# Side-Chain Preferences of a Minibinder Against YukD

The target was the protein YukD of the WXG100 protein secretion system (Wss), from Butyrivibrio.

Target sequence: MILVDLQVVSLDRHYQFSLDESKTVFELITEIKDILCQKEQCEMMGDDDDLMLCSVSQNRILEKGKTLSQQGVRSAERLLLF

Starting binder sequence: SEAEEIKKRIESFRKRLKEYGLKSSSEKVRRFIKEIEEEGEGASPEELIIAFIQFLAELSEEQ

Predicted complex (target, then binder):
């Protein structure tokens, strides 16, 4: 588990998430979307396939088929969900 | 086909950017989105996202 600062663009909000760095980005996007939609009681964004998880420090889009660990994401990083 | 999938993702991304610009109360956000719309025809989705990430990081520092 790593702690990240997640900026969710469609909500214009920042959240702190504890993410399992051994899960793929695709799995994490699905979990994040479910948690935020339940918490905000709103429909966020389009399909999970259209969402992208990005690393601000690495200045790139994270690959959905790889884990956070495989892509060098560490605790205390800023991520962006768009 | 791969070309159609890429075009579809670019269109989806541009639509989401435009919606974000319309919801934002920040003039800097709206101006940035307009600039992307004007010059973004040749840019890949990756290039647009990278520019957007940098813009958001700079905007957060100004708060």
């Amino acid at each position: 588990m790593i702690l990240v600062d997640l900026q969710v663009v469609s909500l214009d909000r920042h959240y702190q998430f504890s993410l399992d760095e051994s899960k793929t980005v695709f799995e994490l996007i699905t979990e994040i979307k479910d948690i935020l939609c339940q918490k905000e009681q709103c429909e966020m964004m389009g399909d999970d396939d259209d969402l992208m998880l990005c690393s601000v420090s690495q200045n790139r889009i994270l690959e959905k088929g790889k884990t956070l660990s495989q892509q060098g994401v560490r605790s205390a990083e800023r991520l962006l969900l768009f | 086909s791969e070309a159609e999938e890429i075009k579809k993702r670019i269109e989806s991304f541009r639509k989401r950017l435009k919606e974000y610009g319309l919801k934002s109360s920040s003039e800097k956000v709206r101006r940035f989105i307009k600039e992307i719309e004007e010059e973004g025809e040749g840019a890949s989705p990756e290039e647009l996202i990278i520019a957007f990430i940098q813009f958001l990081a700079e905007l957060s520092e100004e708060q």

All structures and binding effects described here were predicted by computation, and none was measured.

## The third helix and the target's strands

The first variant made the edits Leu56Gly and Ala57Ser in the binder's third helix. Leu56 had packed against target Val9 and Leu80, while Ala57 only grazed target Val56 and Arg78. Computed binding went down relative to the starting design, which remained the reference. No reliable pose emerged, perhaps because glycine removed a hydrophobic side chain and loosened the helix.

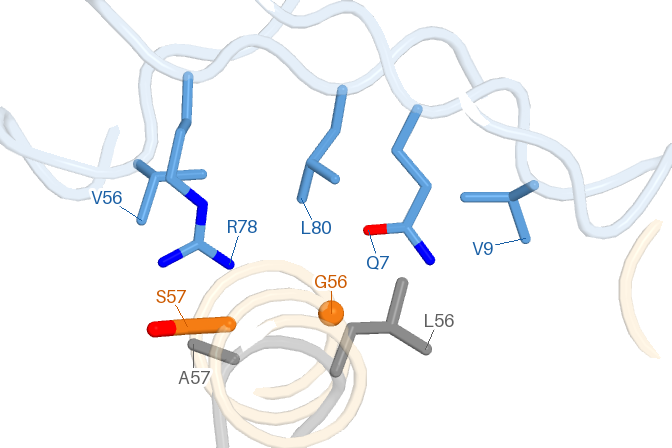
Leu56Gly and Ala57Ser near target Val9, Val56, Arg78 and Leu80, with old side chains gray, new ones orange and target residues blue. Only one of the repeated predictions is pictured each time, with dashes for its possible hydrogen bonds; the text counts only contacts that most of the models share.

The next variant revisited both positions with Leu56Ala and Ala57Gln, adding Gln54Leu where the glutamine had rested on target Asn59. It ranked lower, again without a dependable pose. Alanine suits a helix, so lost leucine packing seemed a likelier common cause than flexibility.

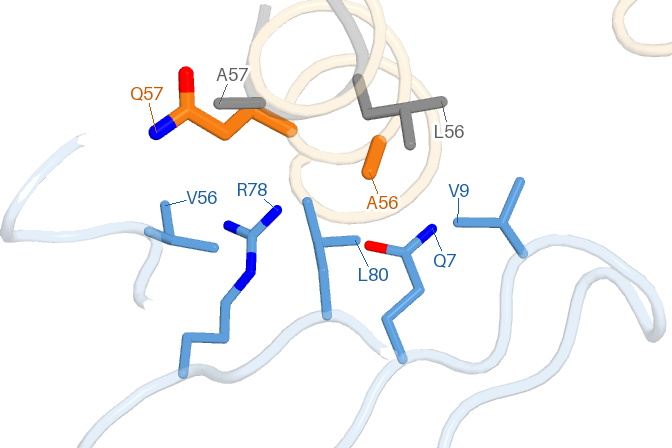
Leu56Ala and Ala57Gln near target Val9, Val56, Arg78 and Leu80.

Glu5Ala replaced a binder residue with no stable target contact, and Ser60Met one that brushed target Gln7, His14 and Arg78. Predicted affinity was higher, and this variant became the reference. In a shifted pose, Met60 lay across target Gln7, Val9, Asp12, Arg13 and His14, with a backbone hydrogen bond to His14. Ala5 stayed clear of the target, so the long, flexible methionine was the more plausible contributor.

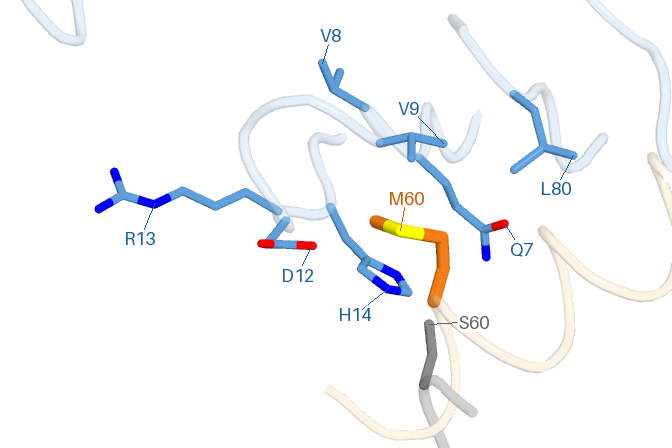
Ser60Met beside target Gln7, Val9, Asp12, Arg13 and His14, with the two binders superposed.

## The first and third helices around target Phe82

Phe13Tyr and Arg16Phe altered the binder's first helix. Phe13 had packed on target Met52 and Phe82; Arg16 had leaned on Phe82 and hydrogen-bonded to its backbone and that of target Asp50. Predicted binding was much weaker, and the pose was uncertain. Phenylalanine could not donate those hydrogen bonds, and the tyrosine hydroxyl may have suited its nonpolar surroundings poorly.

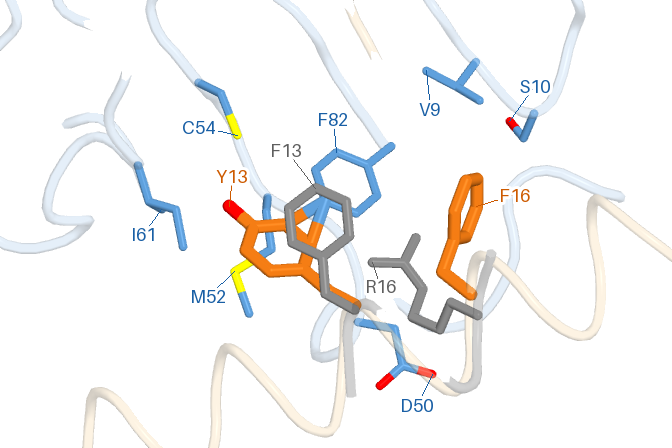
Phe13Tyr and Arg16Phe near target Asp50, Met52 and Phe82.

Ile49Arg was paired with Leu56Met. The binder's Ile49 had touched target Ile61, and Leu56 by now contacted target Val9, Leu80 and Phe82. Computed binding fell sharply, leaving no trustworthy placement. A charge against Ile61 was a plausible liability, although methionine may also have fitted worse than leucine.

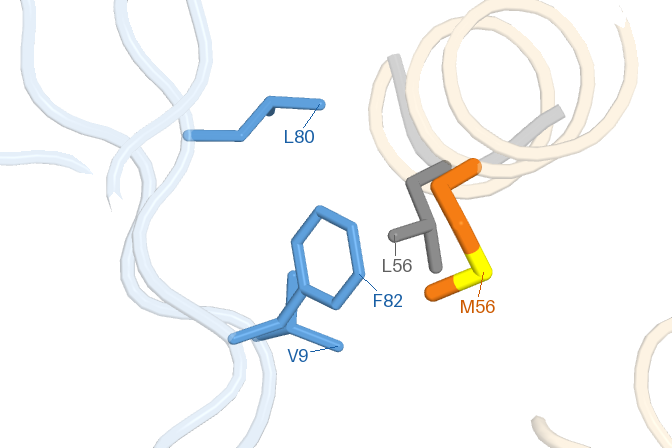
Leu56Met beside target Val9, Leu80 and Phe82.

## The target's edge from Ser10 to Met44

Ile6Leu, Tyr20Asn and Glu61Asp came together. In the binder, Ile6 had lacked a steady partner, Tyr20 had packed on target Val9 and Asp12 and hydrogen-bonded to the latter, and Glu61 had engaged target Gln7 and Arg78. The variant was expected to be a much stronger binder and took over as the reference. Asn20 hydrogen-bonded to the backbones of target Ser10 and Met44, Asp61 kept a salt bridge to Arg78, and Leu6 skimmed target Ile61. Binder Phe13 and Leu17 also gained packing on target Ser10. The compact amide probably suited the exposed backbone, though its share was not isolated.

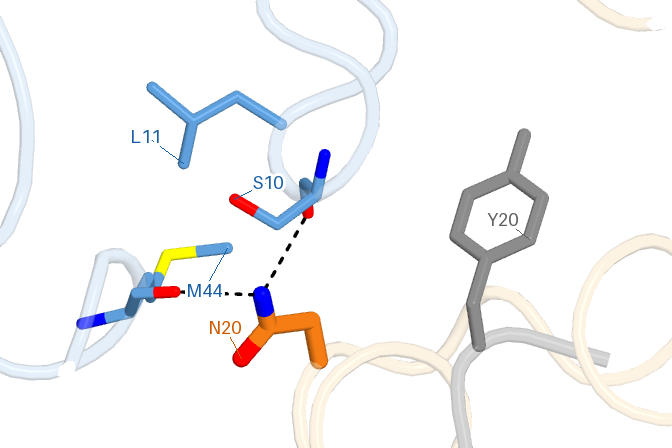
Tyr20Asn beside target Ser10, Leu11 and Met44, with the two binders superposed.

Phe13Leu, Leu22Tyr, Ser25Lys and Gly42Phe followed. Binder Phe13 had contacted target Val9, Ser10 and Phe82, and the loop residue Leu22 had touched target Asp12; Ser25 and Gly42 had no lasting contacts. Computed binding went up, and all four edits were carried forward. Leu13 retained Val9 and Ser10, Tyr22 hydrogen-bonded to the backbone of target Leu11, and Lys25 formed a salt bridge with Asp12, while Phe42 found no partner. Binder Arg9 also gained a salt bridge to target Asp48. These added polar pairings may together have explained the gain.

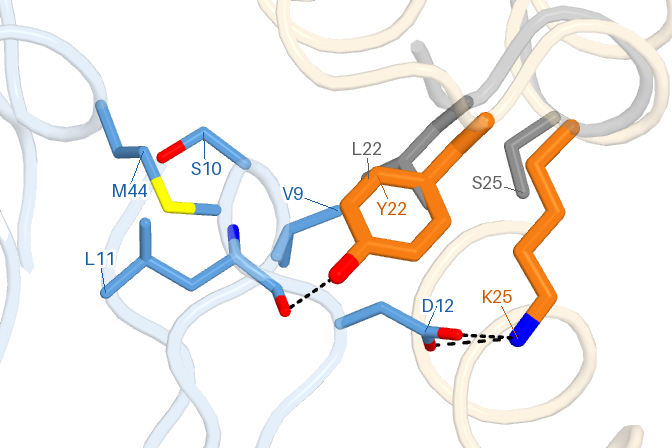
Leu22Tyr and Ser25Lys near target Ser10, Leu11 and Asp12.

Another variant combined Arg16Tyr, Ile49Ser and Gln54Glu. Binder Arg16 had rested on target Ser10 and hydrogen-bonded to the backbone of target Glu43, Ile49 had met target Ile61, and Gln54 had scarcely reached target Asn59. It ranked far lower. Tyr16 spread over target Ser10, Met44, Met45 and Gly46, Ser49 still touched Ile61, and Glu54 hydrogen-bonded to Asn59. These contacts apparently did not repay the loss of the Glu43 bond and of binder Arg9's salt bridge.

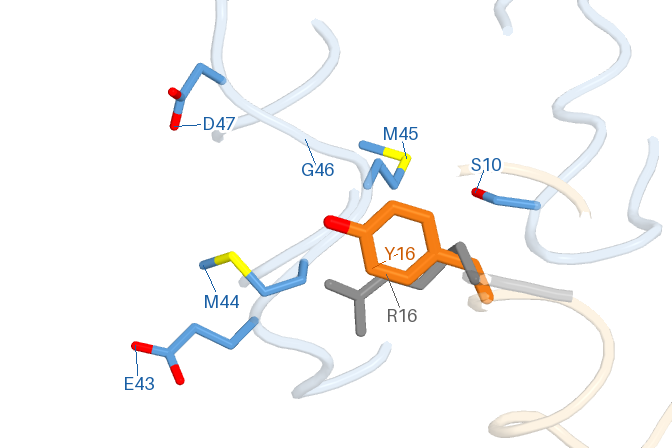
Arg16Tyr near target Ser10, Glu43, Met44, Met45 and Gly46.

## The central face and its flanking loop

Ile50Leu and Leu56Ala changed binder residues that had packed on target Asn59 and on target Leu80 and Phe82, respectively. Predicted affinity dropped steeply, and no pose could be assigned with confidence. Alanine was probably too short to cover this hydrophobic patch.

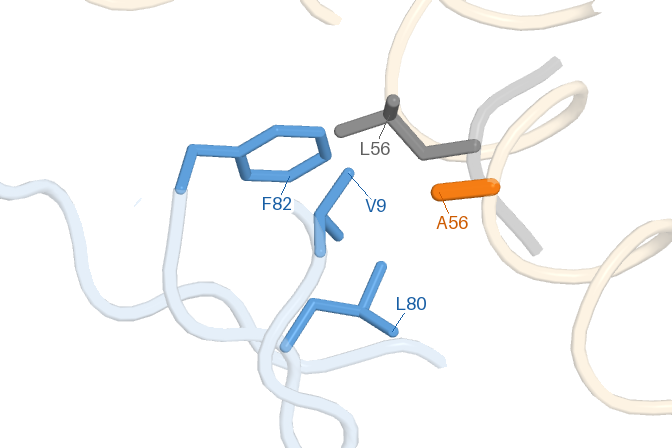
Leu56Ala beside target Val9, Leu80 and Phe82.

Tyr22Trp and Ala57Phe enlarged two binder side chains. Tyr22 had packed on target Leu11 and Asp12 and bonded to the Leu11 backbone, while Ala57 had made a backbone hydrogen bond to target Arg78. The result was expected to be a far weaker binder. Trp22 kept only Asp12, and Phe57 packed on target Val56 and Arg78 without the hydrogen bond. Binder Arg9 lost its salt bridge and lay near the like-charged target Lys64, suggesting that the added bulk had disturbed the wider fit.

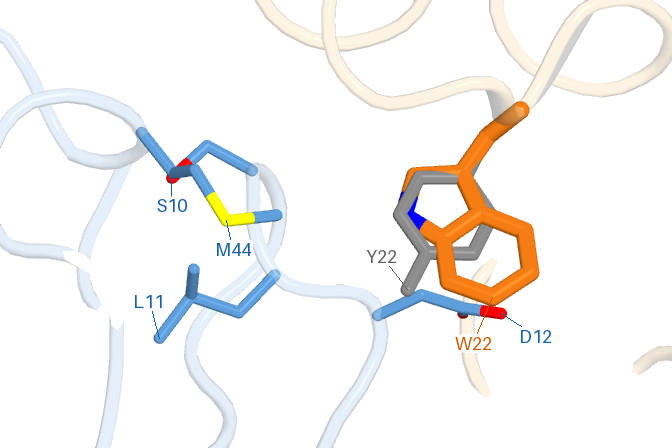
Tyr22Trp near target Ser10, Leu11, Asp12 and Met44.

The edits Asn20His, Phe52Lys and Leu56Arg replaced the binder's link to the backbones of target Ser10 and Met44, along with two residues lying against target Phe82. Predicted binding was far weaker, with the placement unresolved. Two positive charges on a hydrophobic surface were the likeliest cause, though histidine may also have spoiled the backbone bonds.

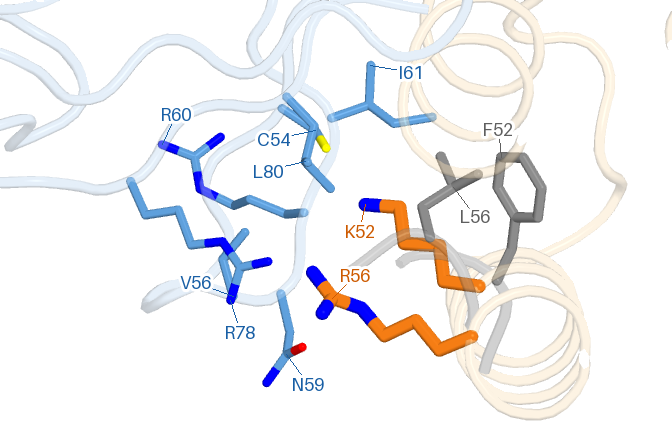
Phe52Lys and Leu56Arg near target Val56, Arg78 and Leu80, with the two binders superposed.

Arg9Met, Leu13Ile, Gln54Arg and Leu56Val were then applied together. Binder Arg9 had paired with target Asp48, hydrogen-bonded to the backbones of target Asp50 and Phe82, and packed on target Leu51 and Met52. Leu13 had covered target Val9 and Ser10, Gln54 had grazed target Asn59, and Leu56 had met target Leu80 and Phe82. Computed binding went down markedly, and no credible pose was found. Methionine lacked arginine's charge and hydrogen-bond donors, and the β-branched isoleucine and valine may have packed poorly in place of leucine.

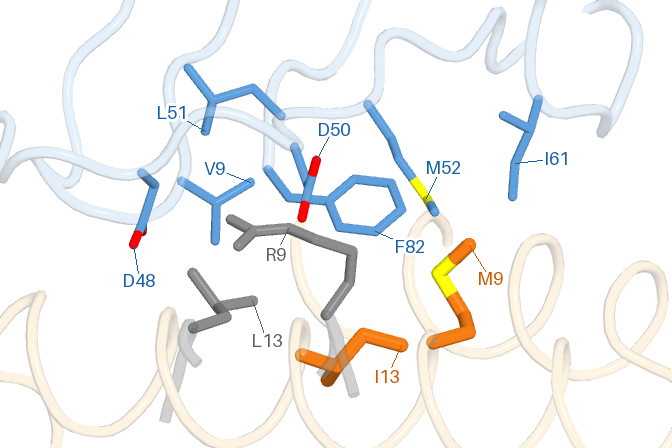
Arg9Met and Leu13Ile near target Val9, Asp48, Asp50 and Phe82, with the two binders superposed.

## The first helix and the binder's periphery

Arg16Ser and Ile49Leu altered the binder's contacts with target Ser10 and Glu43 and with target Ile61, respectively. Predicted affinity was lower. Leu49 still packed on Ile61, but Ser16 hardly reached target Ser10 and Met44, and binder Arg9's salt bridge disappeared. Serine was presumably too short to bond to the Glu43 backbone.

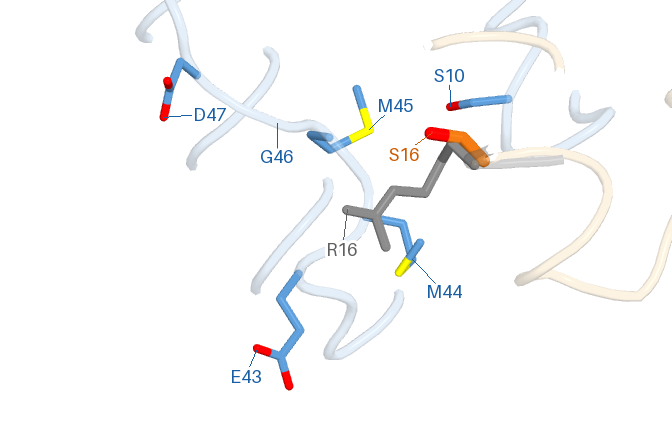
Arg16Ser near target Ser10, Glu43 and Met44.

Leu13Phe and Tyr22Leu restored two starting residues, alongside Ala5Glu and Pro45Glu. Binder Leu13 and Tyr22 had together covered target Val9 through Asp12, whereas Ala5 had brushed target Met52 and Pro45 had no steady partner. This variant ranked much lower. The pose moved, Phe13 packed instead on target Met52 and Ile61, and Glu5, Leu22 and Glu45 made no stable contacts. Phenylalanine had served in earlier references, so the cost probably lay in the combination, which also broke binder Arg9's salt bridge.

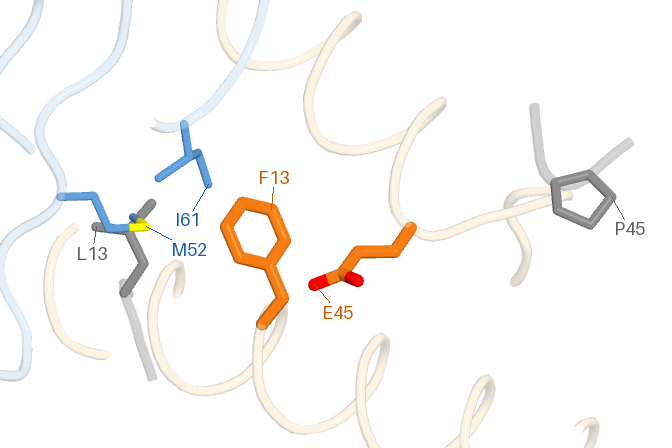
Leu13Phe and Pro45Glu with target Met52 and Ile61, with the two binders superposed.

Arg9Ser, Arg16Gln, Tyr22Asn and Arg31Glu came next. The first three binder positions had hydrogen-bonded to the target backbone at Asp50 and Phe82, at Glu43, and at Leu11, respectively; Arg31 had no steady contact. Computed binding went down. Ser9 retained only Phe82, Gln16 bonded to target Ser10, Asn22 bonded to target Asp12, and Glu31 remained unengaged. The shorter side chains seemed to replace only part of the former network.

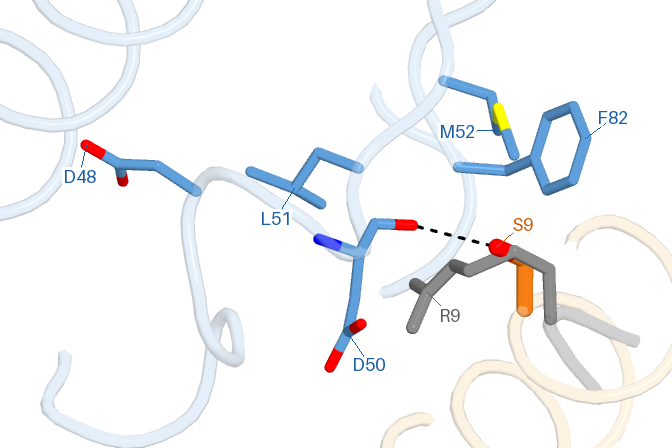
Arg9Ser near target Asp48, Asp50, Leu51, Met52 and Phe82.

Leu13Gly, Leu17Arg and Asp61Gln replaced two binder leucines resting on target Ser10 and the aspartate paired with target Arg78. Predicted binding weakened greatly. Gly13 had no stable contact, Arg17 lay on target Phe82, and Gln61 touched Arg78 without a salt bridge. Binder Arg9 lost its salt bridge too, so diminished packing and charge pairing probably both contributed.

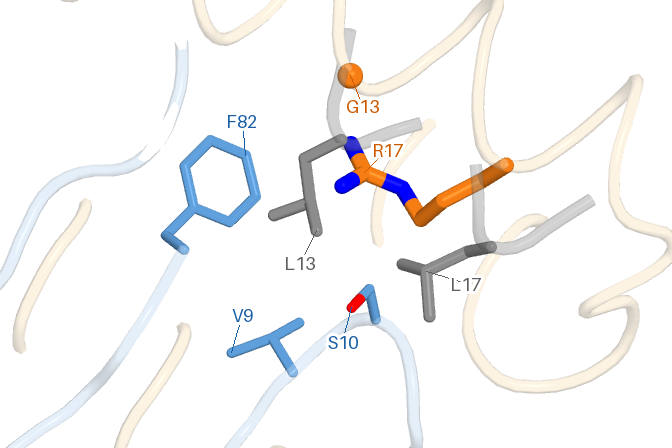
Leu13Gly and Leu17Arg near target Val9, Ser10 and Phe82.

Glu38Ala and Ala43Met changed the binder's second helix and the following loop, at positions without steady target contacts. Predicted affinity was higher, and the variant became the reference. Neither new residue engaged the target. Binder Ile10 gained packing on target Phe82 as Phe52 lost it, and Ala57 gained target Val56, but these contacts did not clearly explain the improvement.

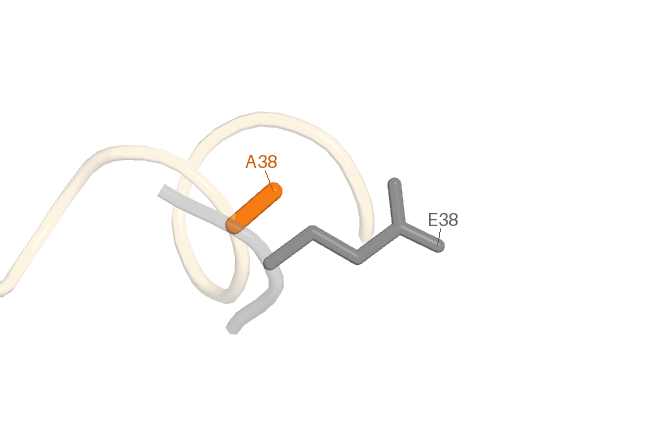
Glu38Ala, with no target residue close enough to be drawn.

## The interface as a whole

That last variant was the best overall, ranking far above the starting design with a confidently predicted interface.

Final binder sequence: SEAEALKKRIESLRKRLKENGYKSKSEKVRRFIKEIEAEGEFMSPEELIIAFIQFLAELMDEQ

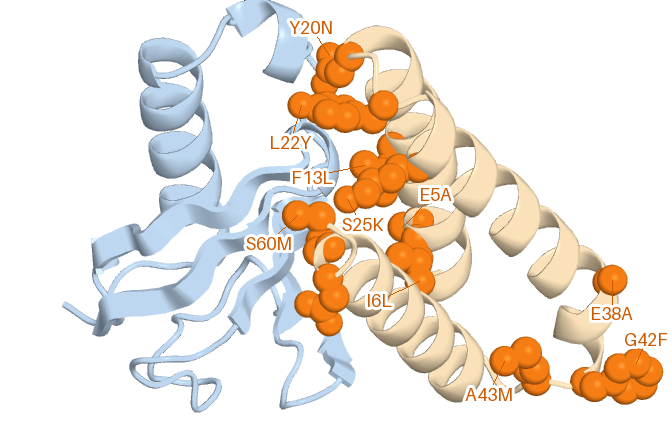
The final complex, with the target pale blue, the binder pale orange and side chains that differ from the start as orange spheres.

Because edits always came in groups, preferences at single positions remained inferences. The predictions favored a hydrophobic center, with binder Leu6, Ile10 and Leu56 on target Phe82, Leu13 and Leu17 at target Ser10, and the isoleucines at 49, 50 and 53 along target Asn59 to Ile61. A long nonpolar side chain at binder position 60 suited the surface from target Gln7 to His14.

Around that center, they favored matched charges: binder Arg9 with target Asp48, Lys25 with target Asp12, and Asp61 with target Arg78. Binder Arg16, Asn20 and Tyr22 supplied hydrogen bonds to the exposed target backbone.

The predictions argued against replacing binder Leu56, since no variant that did so kept a reliable pose. They also disfavored charges on the hydrophobic face, extra bulk at binder position 57, exchanges of Arg16 or Tyr22, and edits that cost Arg9 its salt bridge.